The target is a ricin B lectin domain-containing protein from Chromobacteriaceae.

Target sequence: MEQRYVIRSTQDNRYCIGVIDDTNGGKVVLAKYERGGTTRTRWTLDTFTGLIRLASSEQLVLDATPQSQGTQLTVTNYQFGKKSQTWDWVKKPQTIINSGNGMVVDNQGAVVELGNPIILWTDHNGSNQHWEFQVVEVALFKTVAEEEAAGAK

Starting minibinder: QNYTPEELNKIHFRLFWRGKEELMAAARAGEISEEEFEAAFRRLEGLFDRAQKEGMPEAEMRELVRAILAQ

Every verdict on binding here is a prediction drawn from a modeled interface, with structures and outcomes alike computed rather than measured.

## Trial 1

We begin on the binder's first helix, with W to M at position 17. The tryptophan hydrogen-bonds to the target's E2 and rests against its D46, T49 and L51.

The variant scores below the starting design, which remains the incumbent, our best so far. No reliable pose emerges, but we can infer a reason: methionine has neither the broad ring nor the NH donor of tryptophan.

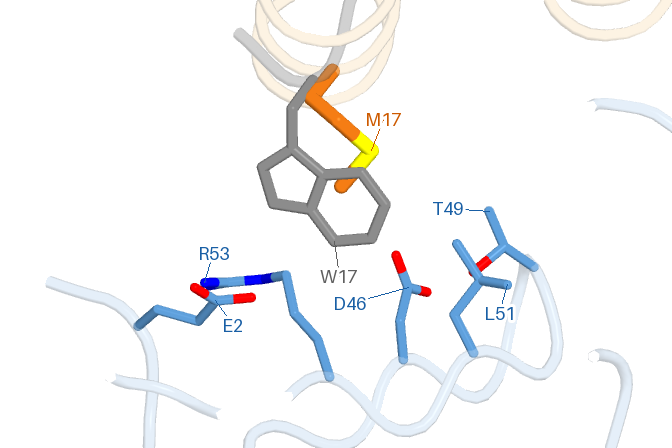
W to M at binder position 17 near target E2, D46, T49 and L51, with the old side chain gray, the new one orange and target residues blue. Dashes in these pictures mark polar contacts in a single prediction; a bond that most other predictions lack is treated as absent in the text.

## Trial 2

One turn along the helix, we try E to Y at position 21. The glutamate sits near the target's E2 and D46, negative charge beside negative charge.

This one comes in below the incumbent, and its placement is uncertain. Removing a repulsion should help, so perhaps the bulky ring costs more than the lost charge saves.

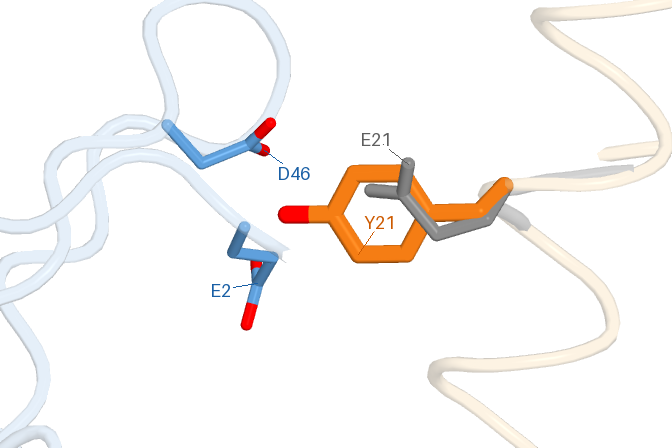
E to Y at binder position 21, overlaid on the earlier pose, near target E2 and D46.

## Trial 3

Next door is K to Y at position 20. The lysine forms a salt bridge with the target's D46 and touches its T49.

The mutation scores above the incumbent, and we carry it forward. Y20 hydrogen-bonds to D46 and packs against D46, T49 and the target's F48. Elsewhere, binder F41 reaches T49, binder M24 leaves the target's F48, and binder K10 trades contact with target E58 for a backbone hydrogen bond with Q59. Tyrosine probably suits this spot because its hydroxyl satisfies the acid while its ring covers the neighboring nonpolar surface.

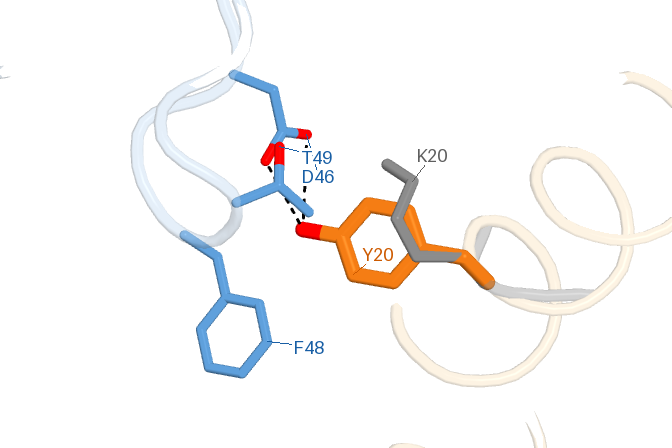
K to Y at binder position 20, with target D46, F48 and T49.

## Trial 4

Three mutations come together: F to E at position 13, F to H at position 37 and F to I at position 48. In the first helix, F13 lies against the target's R53, E58, Q59 and Y78. In the second, F37 touches the target's F48, while the binder's own F48 meets target Y78 and F80.

The combination falls far below the incumbent, with no dependable pose. Aromatic packing is plausibly lost on both helices, though we cannot apportion the blame.

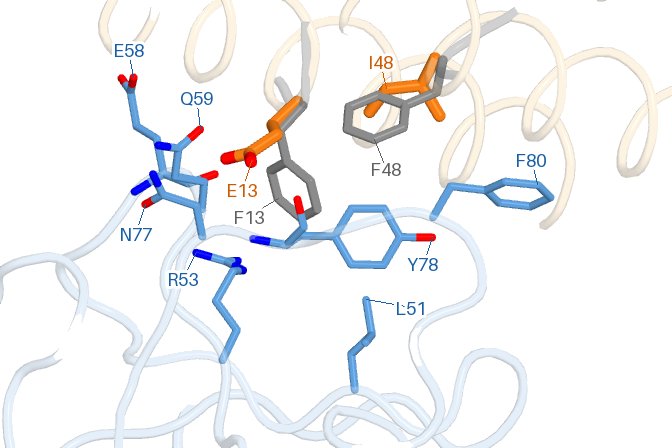
F to E at binder position 13 and F to I at position 48, overlaid on the earlier pose, with target R53, E58, Q59, Y78 and F80.

## Trial 5

Now take F to Y at position 13, which adds a hydroxyl to the ring lying among the target's R53, E58, Q59 and Y78.

It scores below the incumbent, and the model cannot place it with confidence. The site may lack room for the extra oxygen, or bury it without a hydrogen-bond partner.

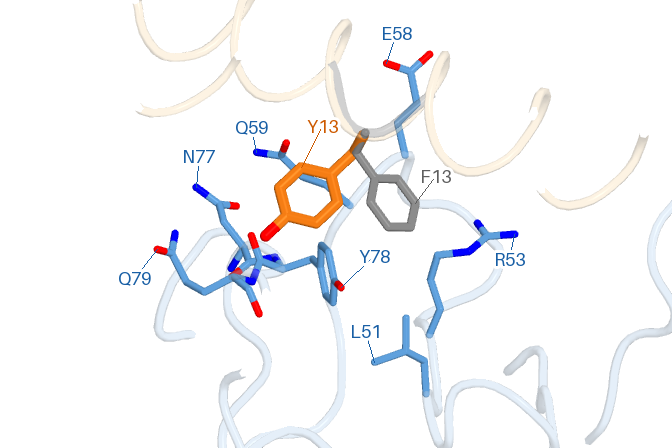
F to Y at binder position 13, overlaid on the earlier pose, with target R53, E58, Q59 and Y78.

## Trial 6

In the second helix we make G to E at position 46. This glycine has no consistent contact with the target.

The result is far below the incumbent, without a trustworthy pose. The contacts do not explain it. One guess is that a charged side chain here disturbs the binder's own helix packing.

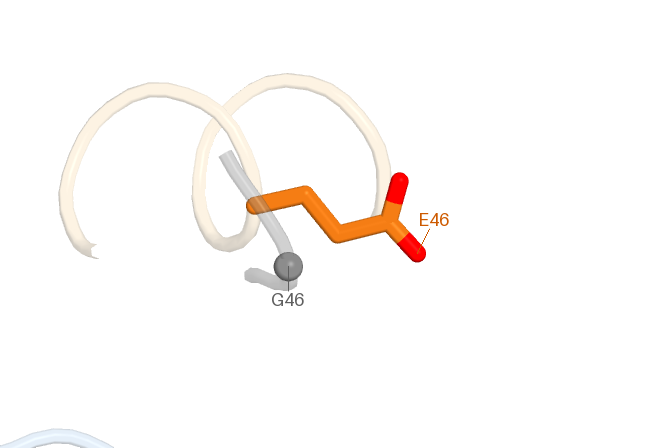
G to E at binder position 46, with no target residue near enough to be drawn.

## Trial 7

This trial replaces three glutamates: E to Q at position 21, E to A at position 34 and E to I at position 38. E21 is still close to the like charge of target E2. The other two, in the second helix, make no lasting target contact.

Together they score far above the incumbent, and all three are kept. The pose shifts. Q21 touches the target's F141, I38 packs against the target's F48, and A34 stays out of contact. Binder R14 gains a salt bridge to target E147, K10 returns from Q59 to E58, and the binder's F48 lets go of target F80.

Shedding negative charge near an acidic surface may help, as may the new hydrophobic contact, but no mutation can claim the gain alone.

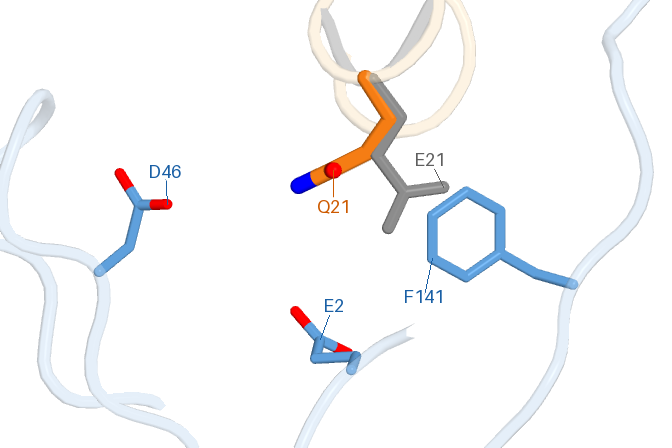
E to Q at binder position 21, with the old binder overlaid on the new pose, near target E2, D46 and F141.

## Trial 8

We combine W to N at position 17, Q to E at position 21 and E to L at position 45. W17 hydrogen-bonds to target E2 and packs on D46, T49 and L51. Q21 touches target F141, and E45, in the second helix, touches target F80.

The variant lands far below the incumbent and finds no convincing pose. Losing the large ring and restoring an acid near E2 are both suspects, while the leucine's effect cannot be separated out.

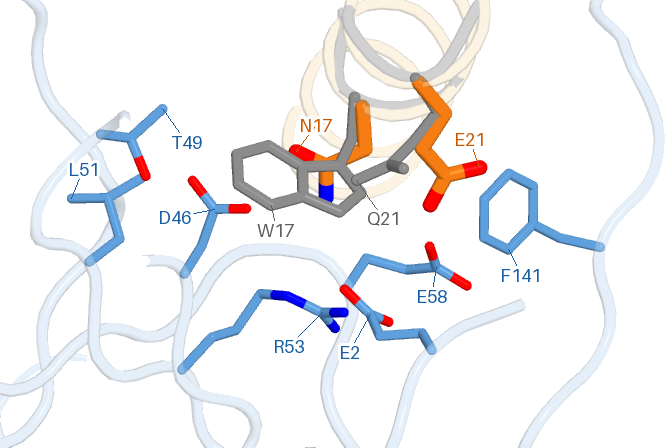
W to N at binder position 17 and Q to E at position 21, overlaid on the earlier pose, with target E2, D46, T49, L51 and F141.

## Trial 9

Consider F to H at position 16, where a first-helix phenylalanine leans on the target's Y78.

Histidine scores far below the incumbent, leaving the pose unresolved. It is still aromatic but much more polar, so this contact probably depends on a hydrophobic surface.

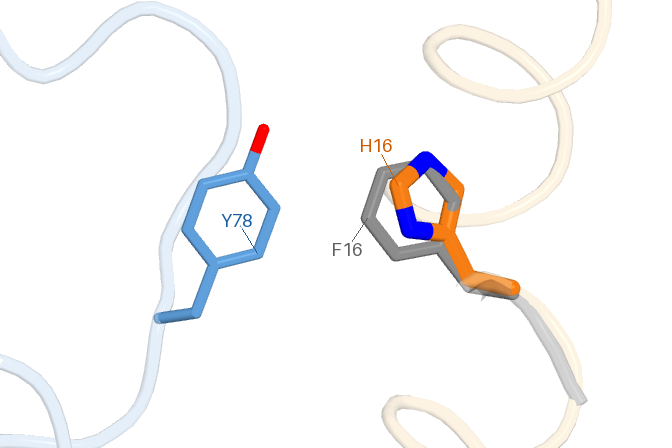
F to H at binder position 16, overlaid on the earlier pose, beside target Y78.

## Trial 10

Along the first helix we make K to N at position 10, F to M at position 13 and Y to W at position 20. On the target, K10 touches E58, and F13 sits among R53, E58, Q59 and Y78. Y20 hydrogen-bonds to D46 and covers F48 and T49.

Against the incumbent, this set scores far below, with no reliable placement. Losing the ring at 13 or the hydroxyl at 20 could be responsible, as could removing a positive charge near E58.

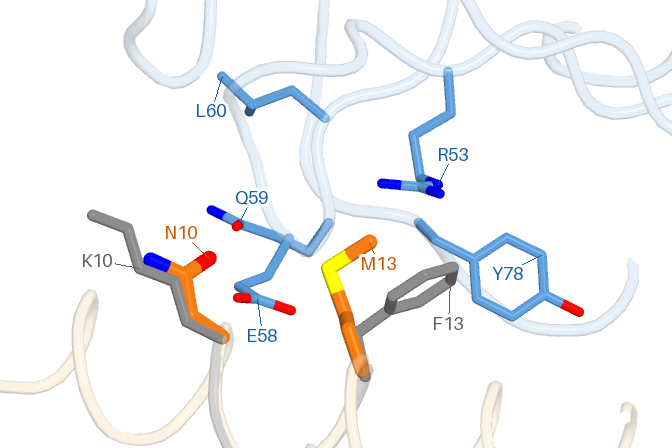
F to M at binder position 13 and K to N at position 10, overlaid on the earlier pose, with target R53, E58, Q59 and Y78.

## Trial 11

Next comes Y to R at position 20. The tyrosine donates a hydrogen bond to target D46 and packs against it and the target's F48 and T49.

Arginine puts the design far below the incumbent. It forms a salt bridge with D46 but no longer packs on F48 or T49. Hydrogen bonds from binder E6 to target Q59 and from binder R62 to the backbone of target V144 also disappear. As with the original lysine, pairing charges seems to be worth less here than tyrosine's ring and hydroxyl.

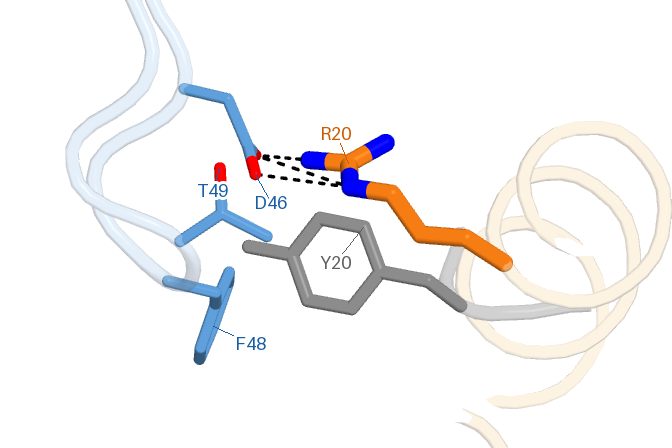
Y to R at binder position 20, with target D46, F48 and T49.

## Trial 12

We try Q to W at position 21, where the glutamine rests against the target's F141.

The score drops far below the incumbent's, and the pose is uncertain. Together with the earlier tyrosine, this suggests that a large ring fits poorly here, even with an aromatic neighbor available.

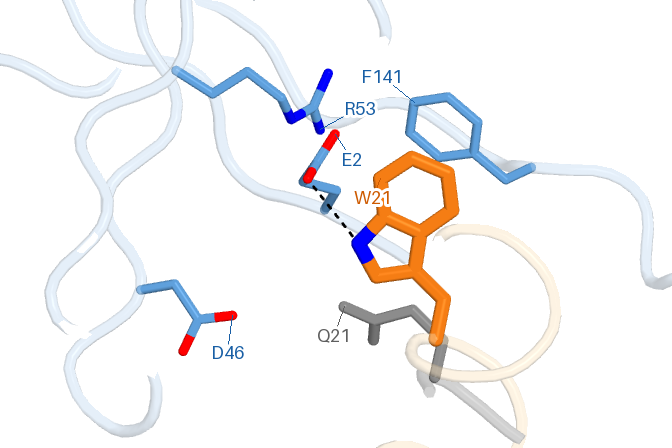
Q to W at binder position 21, with target E2, D46, R53 and F141.

## Trial 13

The mutations are Q to Y at position 21, E to D at position 45 and E to I at position 63. Q21 touches target F141 and E45 touches target F80. E63, in the third helix, lies near the like charge of target E148.

This variant ranks far below the incumbent, with no credible pose. That fits the trouble with rings at 21, although the shorter acid at 45 or the isoleucine could contribute.

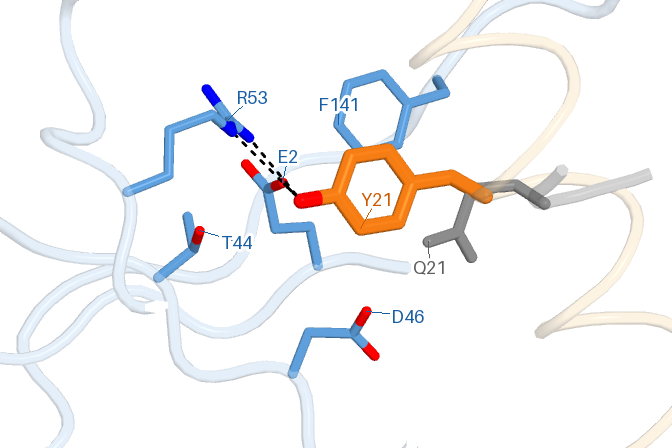
Q to Y at binder position 21, with target E2, D46, R53 and F141.

## Trial 14

Here we have W to A at position 17, Y to K at position 20 and F to L at position 48. W17 and Y20 hydrogen-bond to the target's E2 and D46, respectively, and both pack on its T49. The binder's F48 rests on target Y78.

The trio scores far below the incumbent and cannot be placed reliably. Lysine at 20 has already trailed tyrosine, and alanine probably leaves a gap at 17. We learn nothing separate about the leucine.

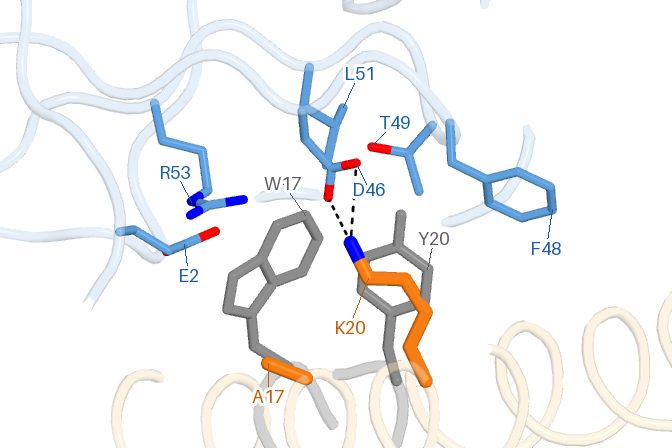
Y to K at binder position 20 and W to A at position 17, with target E2, D46, F48, T49 and L51.

## Trial 15

We return to the phenylalanine that packs on target Y78, with F to M at position 16.

Methionine scores far above the incumbent and takes its place. M16 keeps the Y78 contact. Binder N9 now touches target N77 and hydrogen-bonds to the backbone of Y78, and W17 packs against target E2. The binder gives up R14's salt bridge to E147 and E6's hydrogen bond to Q59.

A flexible, nonpolar side chain may let the helix settle more snugly. Read alongside histidine, this suggests that position 16 needs hydrophobicity more than a ring.

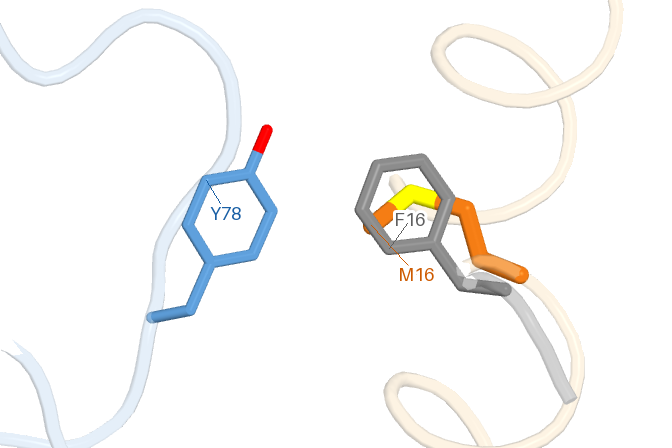
F to M at binder position 16, beside target Y78.

## Trial 16

Now comes F to T at position 13, where the ring still contacts the target's R53, E58, Q59 and Y78.

The design ends up far below the incumbent. T13 reaches only Q59, and binder W17 loses its hydrogen bond to E2 and its packing on E2 and D46. The phenyl ring appears both to fill its own site and to keep the neighboring tryptophan seated.

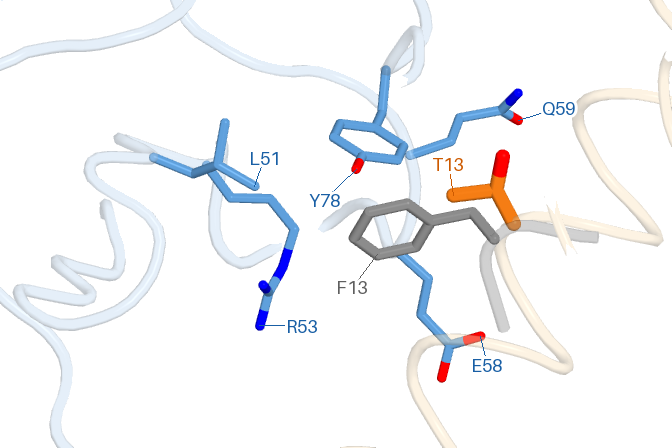
F to T at binder position 13, with target L51, R53, E58, Q59 and Y78.

## Trial 17

We test W to R at position 17. The tryptophan hydrogen-bonds to target E2 and packs against E2, D46, T49 and L51.

Far below the incumbent is where this one scores, with no firm pose. Arginine could complement the nearby acids, but like methionine it probably cannot reproduce the broad, rigid packing over T49 and L51.

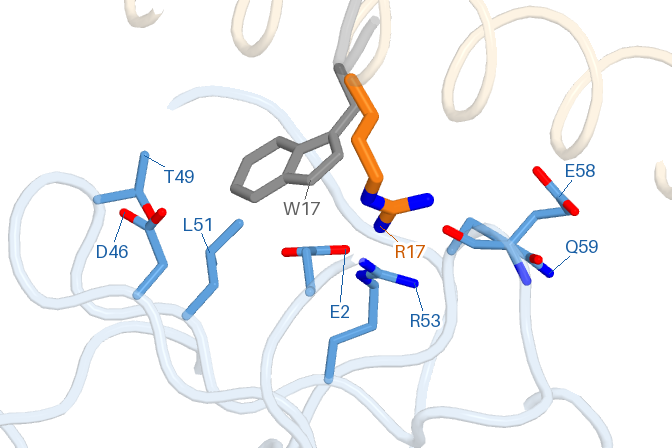
W to R at binder position 17, overlaid on the earlier pose, with target E2, D46, T49 and L51.

## Trial 18

This set is N to D at position 9, R to K at position 14 and F to E at position 48. N9 touches target N77 and hydrogen-bonds to the Y78 backbone. R14 only grazes target E58, and the binder's F48 packs on target Y78 and Q79.

It scores far below the incumbent, and its placement is doubtful. Aspartate lacks asparagine's side-chain donor, and glutamate puts a charge where a ring was packed. Either might matter, but none of these mutations is tested alone.

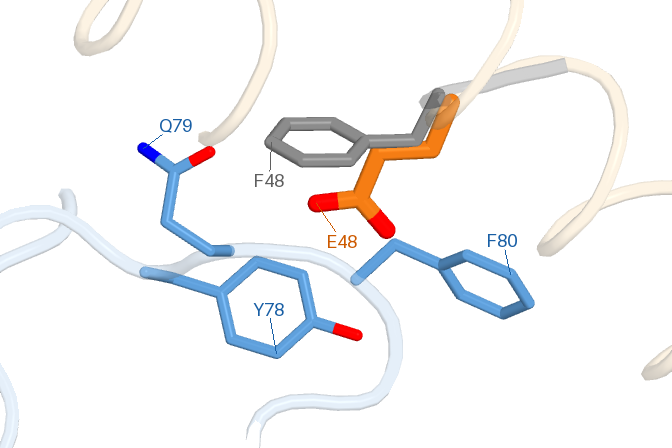
F to E at binder position 48, overlaid on the earlier pose, with target Y78, Q79 and F80.

## Trial 19

In the second helix we make F to S at position 41. The phenylalanine packs against the target's F48 and T49.

Serine scores below the incumbent, which stays. S41 still touches the target's F48 but misses T49. Binder Q21 picks up target E2, while the binder's F48 loses target Q79. The small polar side chain probably covers this loop less well.

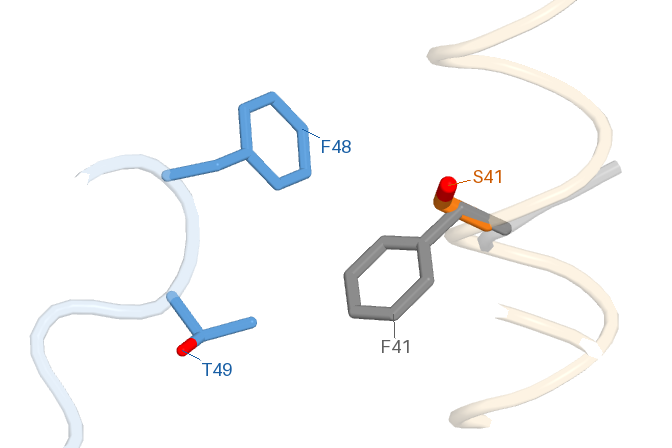
F to S at binder position 41, with target F48 and T49.

## The design and its lessons

The best design is the one from trial 15: QNYTPEELNKIHFRLMWRGYQELMAAARAGEISAEEFIAAFRRLEGLFDRAQKEGMPEAEMRELVRAILAQ

It carries F to M at position 16, K to Y at position 20, E to Q at position 21, E to A at position 34 and E to I at position 38. It scores far above the start, and its interface is predicted with confidence.

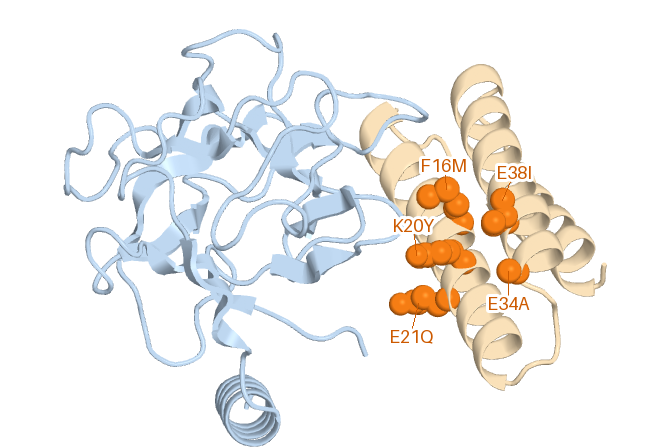
The whole final complex, with the target pale blue, the binder pale orange and side chains that differ from the start as orange spheres.

So what does this target want? The predictions favor a first helix with phenylalanine at 13, set among target R53, E58, Q59 and Y78, and flexible, hydrophobic methionine at 16 against Y78. They favor tryptophan at 17 and tyrosine at 20, which combine broad packing with hydrogen bonds to target E2 and D46. Binder N9 adds a hydrogen bond to the target's backbone, though its value is not isolated.

On the second helix, the modeled interface uses F37 and F41 against the target's F48, and the binder's F48, E45 and D49 against the target loop from Y78 to F80. Of these, only position 41 is tested alone, and it prefers the ring to serine. Replacing the glutamates at 21, 34 and 38 is favored as a group.

The predictions argue against a hydroxyl-bearing replacement at 13, histidine at 16, large rings at 21 and glutamate at 46. Above all, they discourage trading the aromatic residues at 17 and 20 for positive charges, however inviting the target's acids look.